Biochemist: The target is a response regulator from Bacteroidota, possibly a single domain of it.

Target sequence: MTIFLTDDDSDDCMLFSEALRESHSDVSLNVTTDGVKLMEMLHEMPPSPPMVLFLDLNMPRKNGFECLDEIRKSPNLKDIPIIIFSTSSNTDIIDRTYSQGANYFISKPNSFVLLKKAIEHILSFDSTQLNKKPLREKYVINVA

Starting minibinder sequence: MTVREIAREAVRRIRAMERGEVRPAQVIMATAQTVRAARQLRRHGQRRLAQRLYRRYKRAVLRAGGFASPEEERLVRELFRRWMAAQ

Co-folded model of the target and the binder:
């Protein structure tokens, strides 16, 4: 399993990395810090399954909405499992990302324990759950 | 977000920490979010405001002294170190 994380905040990336290493030492993590770098990486080295992309929305240069749209419109990238991972969680944002083809939505947790639980929850999905577009009522994952 | 909105969010988090409204388990993410807001203010040309809010928040965290674990305390202190190194 390889996790891809795209988030412009290096502290959020560091905390995600620390949470993953405590829980899953056998999982690879690839980090990019903006949407332009993400798209360059995906086109140069399309990821092999099993993989999942955690995608932040609020990034400079190319935001997460733009990345999501471009990924879903690219024939060789369109099936990448995408978890929206954002502090912005109002209904309009959730509905927009669902209609754009994201697989799940997770609000960034407010504790390190919940961050670890969110990662473990996604990694517990079998490939069918991870690669399907869920019904709208199952789209938002609440980590508690 | 506007500078005003970023600053308002940062002040809200600082006040919550000062009032003891942030549980130990929440300190890491509260710190990351507050430091992010300060970094955003700096990117918008508000260097002095960013530094004042950062120092106020750090003081509040250290005065409270409540961390969920030694590892989480280390990560909070690393967040502070990383902010200072980026000055």
């Amino acid at each position: 399993m390889t996790i891809f994380l795209t988030d412009d905040d290096s502290d959020d990336c560091m905390l995600f990395s620390e949470a993953l290493r405590e829980s899953h030492s056998d999982v690879s993590l690839n980090v990019t810090t903006d949407g332009v770098k993400l798209m360059e990486m995906l086109h140069e080295m399309p990821p092999s399954p099993p993989m999942v992309l955690f995608l932040d929305l609020n990034m400079p240069r190319k935001n997460g909405f733009e990345c999501l749209d471009e990924i879903r419109k690219s024939p060789n990238l369109k099936d990448i499992p995408i978890i929206i991972f954002s502090t912005s969680s109002n209904t309009d944002i959730i509905d927009r990302t669902y209609s754009q083809g994201a697989n799940y939505f997770i609000s960034k947790p407010n504790s390190f324990v919940l961050l670890k639980k969110a990662i473990e929850h996604i990694l517990s999905f079998d490939s069918t759950q991870l690669n399907k577009k869920p019904l709208r009522e199952k789209y938002v994952i609440n980590v508690a | 977000m506007t500078v005003r909105e970023i600053a308002r969010e940062a002040v809200r988090r600082i006040r919550a920490m000062e009032r003891g409204e942030v549980r130990p388990a929440q300190v890491i993410m509260a710190t990351a979010q507050t430091v992010r807001a300060a970094r955003q203010l700096r990117r918008h040309g508000q260097r002095r405001l960013a530094q004042r809010l950062y120092r106020r928040y750090k003081r509040a965290v250290l005065r409270a002294g409540g961390f969920a674990s030694p590892e989480e305390e280390r990560l909070v202190r690393e967040l502070f170190r990383r902010w200072m190194a980026a000055q």

Structural biologist: All structures and binding effects discussed here are computed predictions, not experimental measurements.

Biochemist: What does the binder mutation R36V do?

Structural biologist: Predicted affinity is far lower than for the starting design. From helix 2, R36 reaches into an acidic cluster on the target, forming salt bridges with D7, D8, D9, D12 and D56. Valine is short and uncharged, and the candidate has no reliably modelled binding position. That suggests the cluster needs a long, positively charged partner.

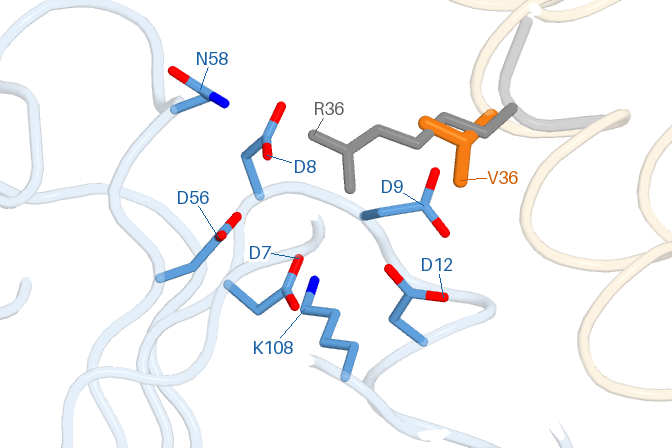
R36V near target D7, D8, D9, D12, D56, N58 and K108, with the old side chain gray, the new one orange and target residues blue. These views use one predicted model apiece and draw its polar contacts as dashes; some don't hold up in repeat predictions, and the text doesn't count them.

Biochemist: Back on the starting design, how does Q33R fare?

Structural biologist: It gives higher predicted affinity and becomes the best design so far. Q33, on helix 2, makes no lasting contact, whereas the longer arginine just reaches target K108 and P109. The extra reach may help, though such light contact is only a partial explanation.

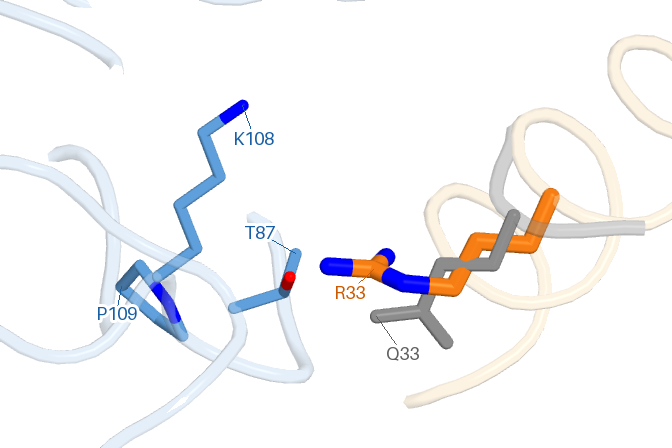
Q33R with target T87, K108 and P109.

Biochemist: Building on that, what about A25D + R33S + L75I?

Structural biologist: Predicted affinity is lower, so none is kept. Binder position 25 grazes target N110, S111 and F112 either way. Serine loses the light contact of R33, and isoleucine on helix 4 still rests against target E18 and F112 but leaves L15. The binder's R36 also stops packing against target D9. With the mutations made together, the cost cannot be assigned to any one.

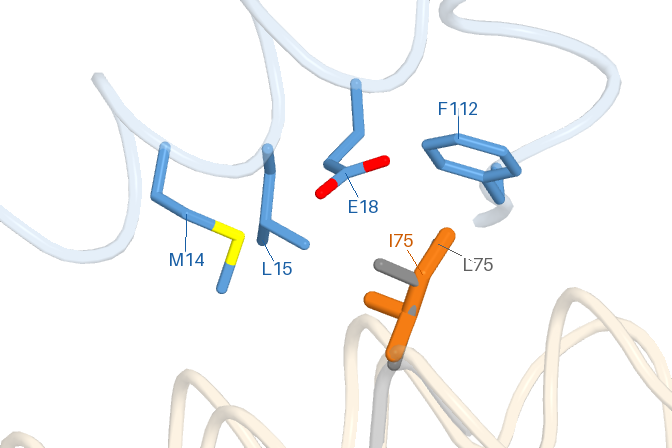
L75I with target M14, L15, E18 and F112.

Biochemist: What happens with R39N?

Structural biologist: Predicted affinity is about the same, and R39 stays. This helix 2 arginine forms salt bridges with target D9 and D11, while asparagine has no steady partner. The contacts don't explain why losing those bridges costs so little.

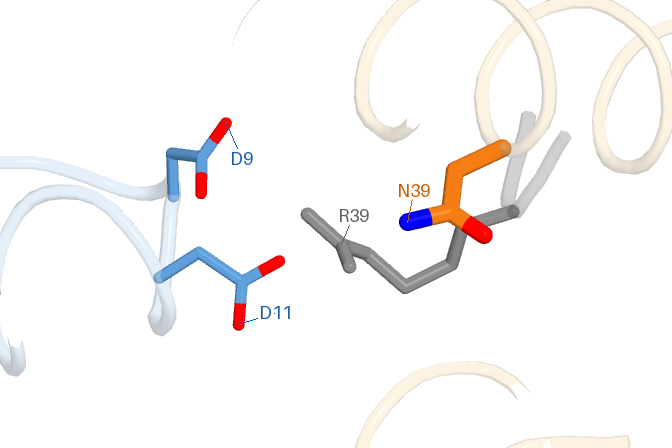
R39N beside target D9 and D11.

Biochemist: And the combination R33K + L79S + R82V?

Structural biologist: That candidate has far lower predicted affinity and is set aside. On helix 4, L79 normally lies against target D11 and M14. Nearby R82 hydrogen-bonds to target S10, including its backbone, pairs with D11 and leans on M14. Serine removes hydrophobic bulk and valine removes charge and reach, while lysine keeps position 33 positive. The helix 4 changes are plausible causes, but neither is isolated, and the binder cannot be placed with confidence.

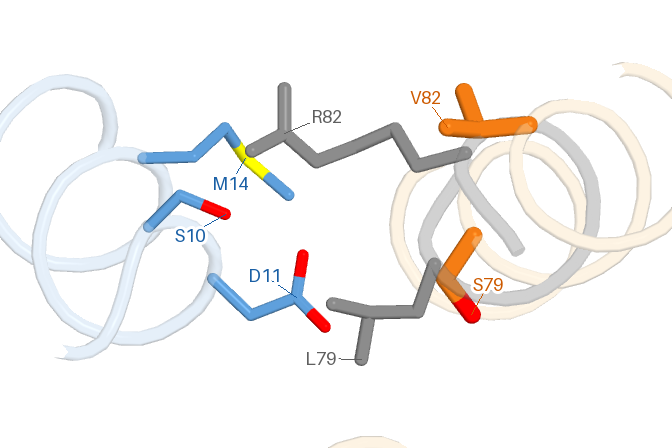
R82V and L79S with target S10, D11 and M14, the candidate overlaid on the earlier design's pose.

Biochemist: How about V35Y, on helix 2?

Structural biologist: It leaves predicted affinity essentially unchanged. Valine and tyrosine both only brush target D11, so the larger ring seems to find nothing more to engage. V35 is retained.

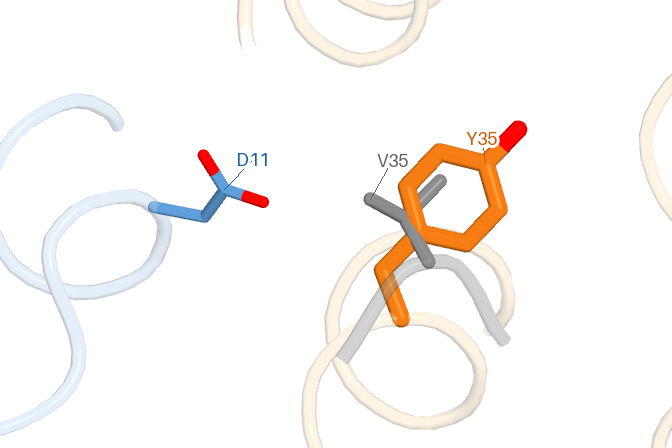
V35Y near target D11.

Biochemist: What comes of E78Y?

Structural biologist: Much lower predicted affinity, so E78 remains. This helix 4 glutamate hardly reaches target M14, and tyrosine does settle against it. However, the binder's R74 loses its salt bridge to target E18, along with a like-charge approach to target R21. The lost bridge may contribute, though it doesn't clearly account for so large a drop. Added packing need not improve the interface as a whole.

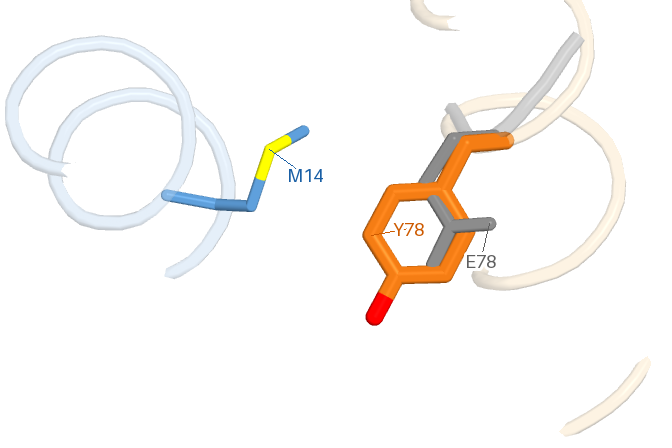
E78Y near target M14.

Biochemist: And L79F, one position along?

Structural biologist: Predicted affinity is far lower here too. Leucine fits against target D11 and M14, but with phenylalanine no dependable binding arrangement emerges. Both are hydrophobic, so I infer that shape matters and the rigid ring is hard to accommodate. Leucine stays.

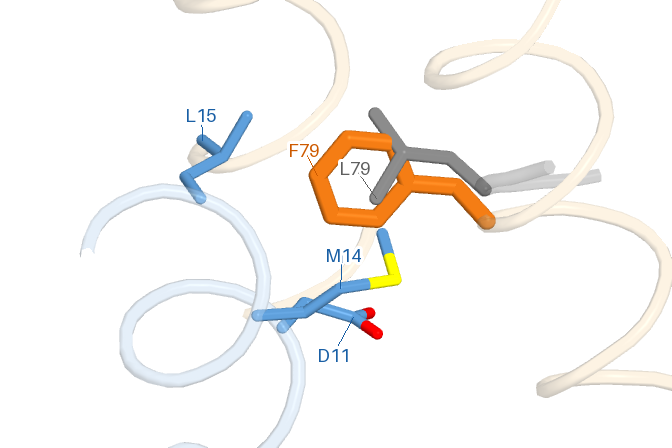
L79F with target D11, M14 and L15.

Biochemist: What does R39K give?

Structural biologist: Higher predicted affinity, making Q33R + R39K the best design so far. Lysine forms the same salt bridges to target D9 and D11 as arginine. Its compact charged tip might sit more comfortably between them, but the contacts alone don't distinguish the two.

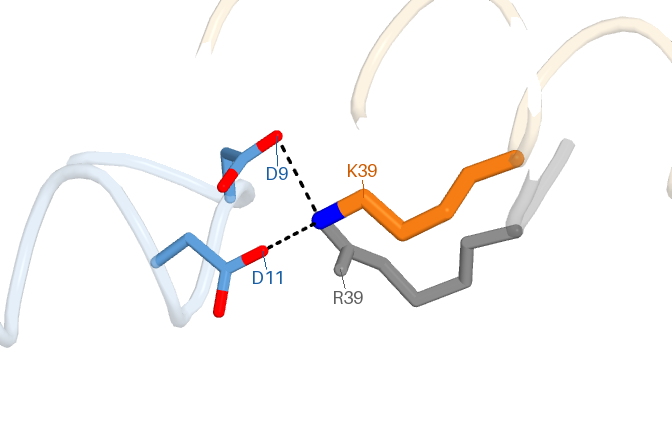
R39K beside target D9 and D11.

Biochemist: With that carried forward, how does M29L compare?

Structural biologist: Its predicted affinity is lower. M29, on helix 2, spreads across target L15, N110, S111, F112 and L115. Leucine holds on to N110 and S111 but loses the hydrophobic partners. Methionine's longer, unbranched chain probably reaches where leucine cannot, and it is kept.

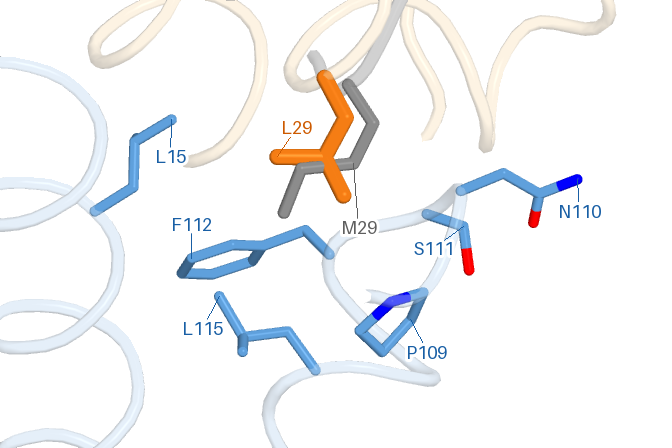
M29L with target L15, P109, N110, S111, F112 and L115.

Biochemist: What is the effect of L75W?

Structural biologist: The candidate comes out lower in predicted affinity, so L75 stays. Leucine contacts target E18 and F112, whereas tryptophan keeps E18 and trades F112 for M14. Elsewhere, binder E78 gains packing on target M14, and binder R36 loses its salt bridge to target D9. Together with the isoleucine candidate, this hints that leucine's shape suits the site.

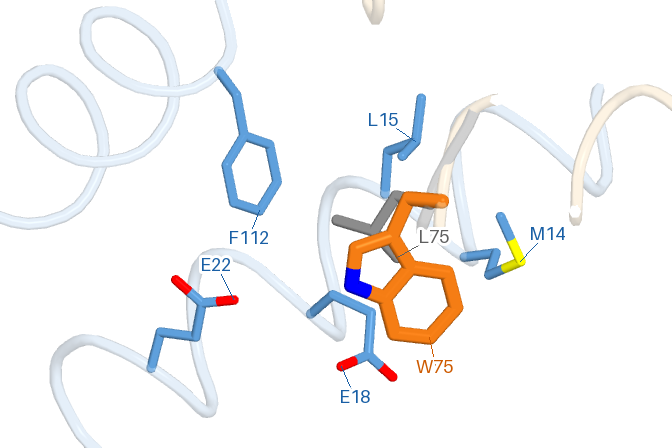
L75W with target M14, L15, E18, E22 and F112.

Biochemist: How does R33W turn out?

Structural biologist: It lowers predicted affinity and is dropped. In the best design so far, R33 now hydrogen-bonds to the backbone of target K108 and P109. Tryptophan instead lies against P109 and N110, while the binder's M29 loses contact with target F112 and L115. The ring's packing apparently doesn't repay those losses.

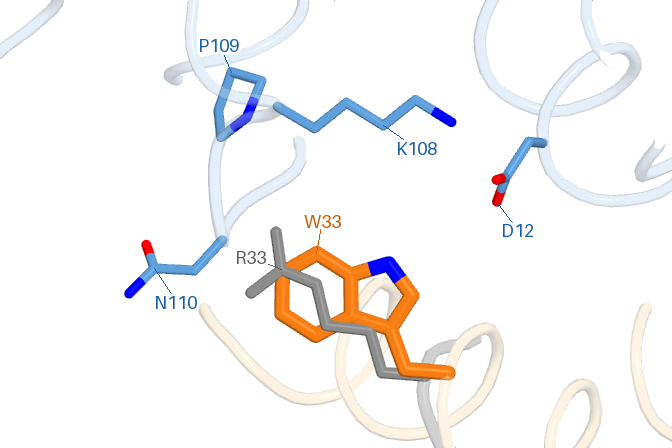
R33W with target D12, K108, P109 and N110.

Biochemist: What about K39I?

Structural biologist: Predicted affinity is far lower, and lysine is retained. The salt bridges to target D9 and D11 vanish with nothing in their place. Yet asparagine also lacks them and roughly matches arginine, so charge is unlikely to be the whole story. A branched hydrophobic side chain may be especially unsuitable beside these aspartates.

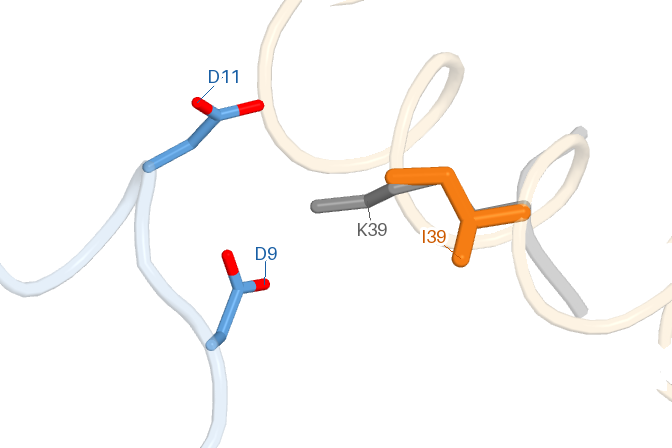
K39I beside target D9 and D11.

Biochemist: And R82S?

Structural biologist: This also gives much lower predicted affinity. Serine hydrogen-bonds to target D11, but gives up arginine's salt bridge there, its hydrogen bonds to S10 and its packing on M14. Binder K39 also loses its bridge to target D9, and binder E72 comes away from target F112. R82 stays, and its mix of length and charge seems to steady the wider interface.

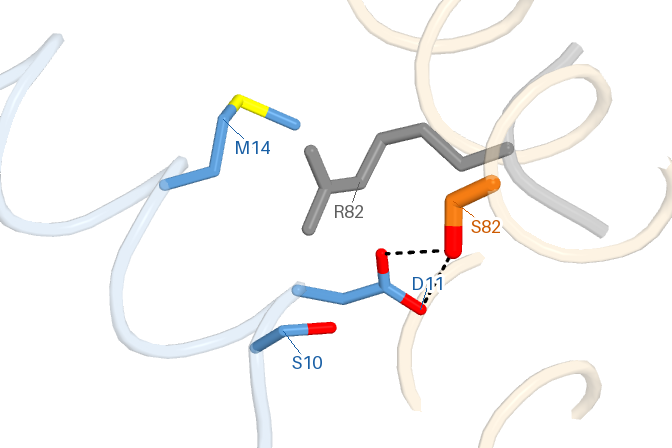
R82S with target S10, D11 and M14.

Biochemist: How does Q46R fare?

Structural biologist: There is no appreciable change in predicted affinity. Position 46 lies in a binder loop, where neither side chain keeps in touch with the target, so the added charge presumably has no partner. The mutation isn't carried forward.

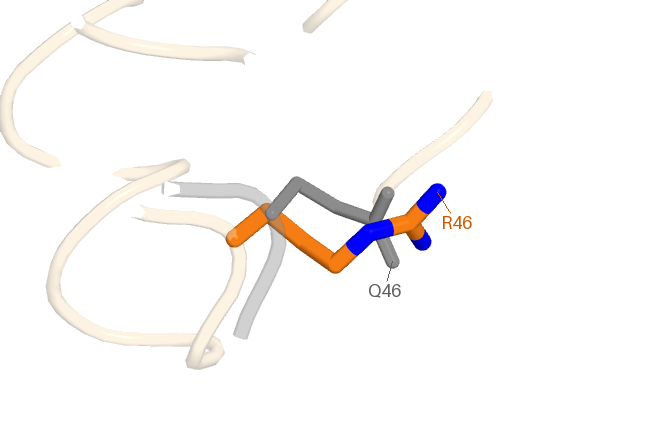
Q46R, with no target residue near enough to be drawn.

Biochemist: What happens with R33E?

Structural biologist: Predicted affinity ends up lower, so arginine remains. Glutamate cannot donate the hydrogen bonds that R33 makes to the backbone of target K108 and P109, and it finds no other stable contact. Given the glutamine and tryptophan results, the site appears to prefer a long, positively charged donor.

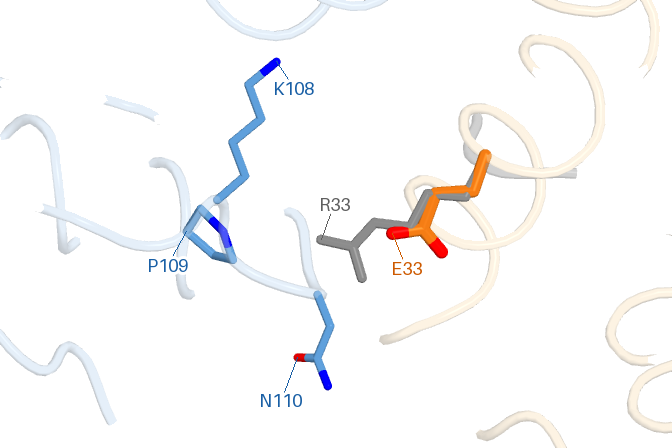
R33E with target K108, P109 and N110.

Biochemist: What about I28V + E71L + M84E?

Structural biologist: Predicted affinity is higher, and this becomes the best design so far. On helix 2, valine preserves isoleucine's packing against target L15 and F112. On helix 4, E71 sits near the like charges of target E18 and E22, whereas leucine packs against E22. Binder position 84 stays out of contact, and binder M29 loses its packing on target L115. Relief of charge repulsion is a plausible reason for the gain, but no candidate separates these mutations.

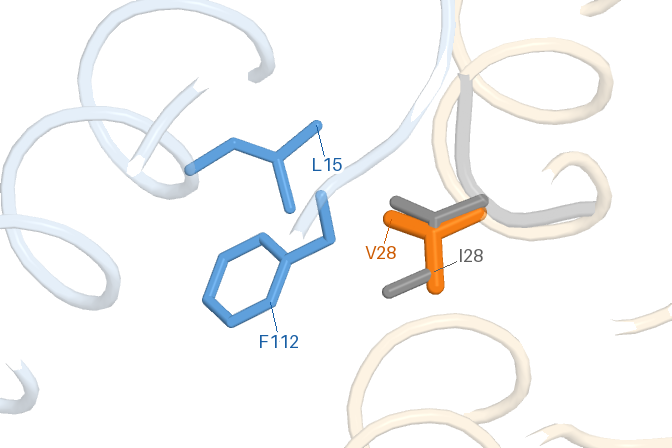
I28V with target L15 and F112.

Biochemist: On that design, what does A25E do?

Structural biologist: Predicted affinity holds about level, so alanine is kept. A25, on helix 2, skims target S111 and F112, and glutamate adds only a glancing contact with N110. The binder's M29 loses its packing on target F112, without evident cost.

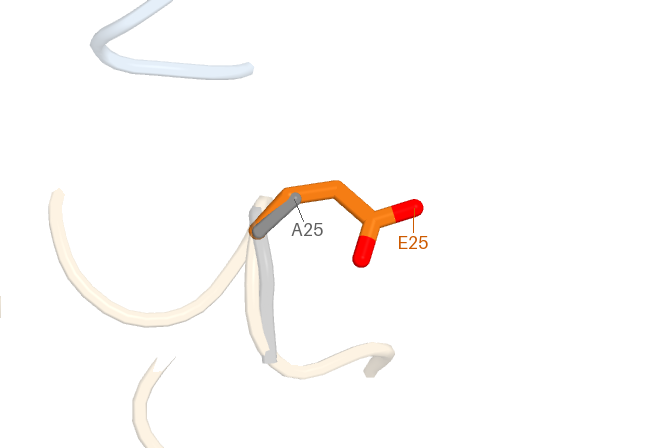
A25E, with no target residue close enough to be shown.

Biochemist: Which design ranks highest overall?

Structural biologist: The one carrying I28V + Q33R + R39K + E71L + M84E. Its predicted affinity is far higher than the starting design's, and its interface is modelled with confidence.

Its sequence is: MTVREIAREAVRRIRAMERGEVRPAQVVMATARTVRAAKQLRRHGQRRLAQRLYRRYKRAVLRAGGFASPLEERLVRELFRRWEAAQ

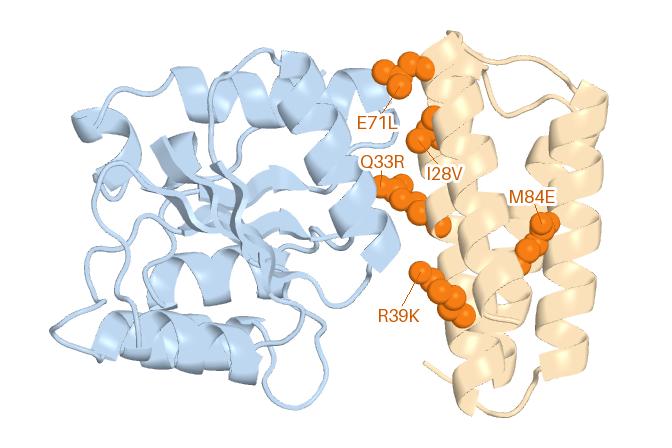
The whole final complex, with the target pale blue, the binder pale orange and side chains that differ from the start as orange spheres.

Biochemist: So what does this target want from a binder?

Structural biologist: The predictions favor long, positive side chains facing the target's acidic stretch. In the final design, binder R36 pairs with target D9, binder K39 with D9 and D11, and binder R82 with D11 while also engaging S10 and M14. Lysine is the best of the residues tried at 39. Arginine is preferred at 33, where it hydrogen-bonds to target N110 and the backbone of K108 and P109.

They also favor closely fitting hydrophobic side chains. Binder V28, M29 and L75 cover target L15 and F112, with binder E72 also resting on F112, while binder L79 meets target D11 and M14. An uncharged residue at 71, opposite target E22, may help, though that evidence comes from a combined change.

The predictions argue against shortening the binder's R36 or R82, placing isoleucine at 39, swapping M29 for leucine, or making 33 acidic. The aromatic rings tried at 33, 75, 78 and 79 all lower predicted affinity, even where they add a contact, while the single mutations at 25, 35 and 46 make little difference.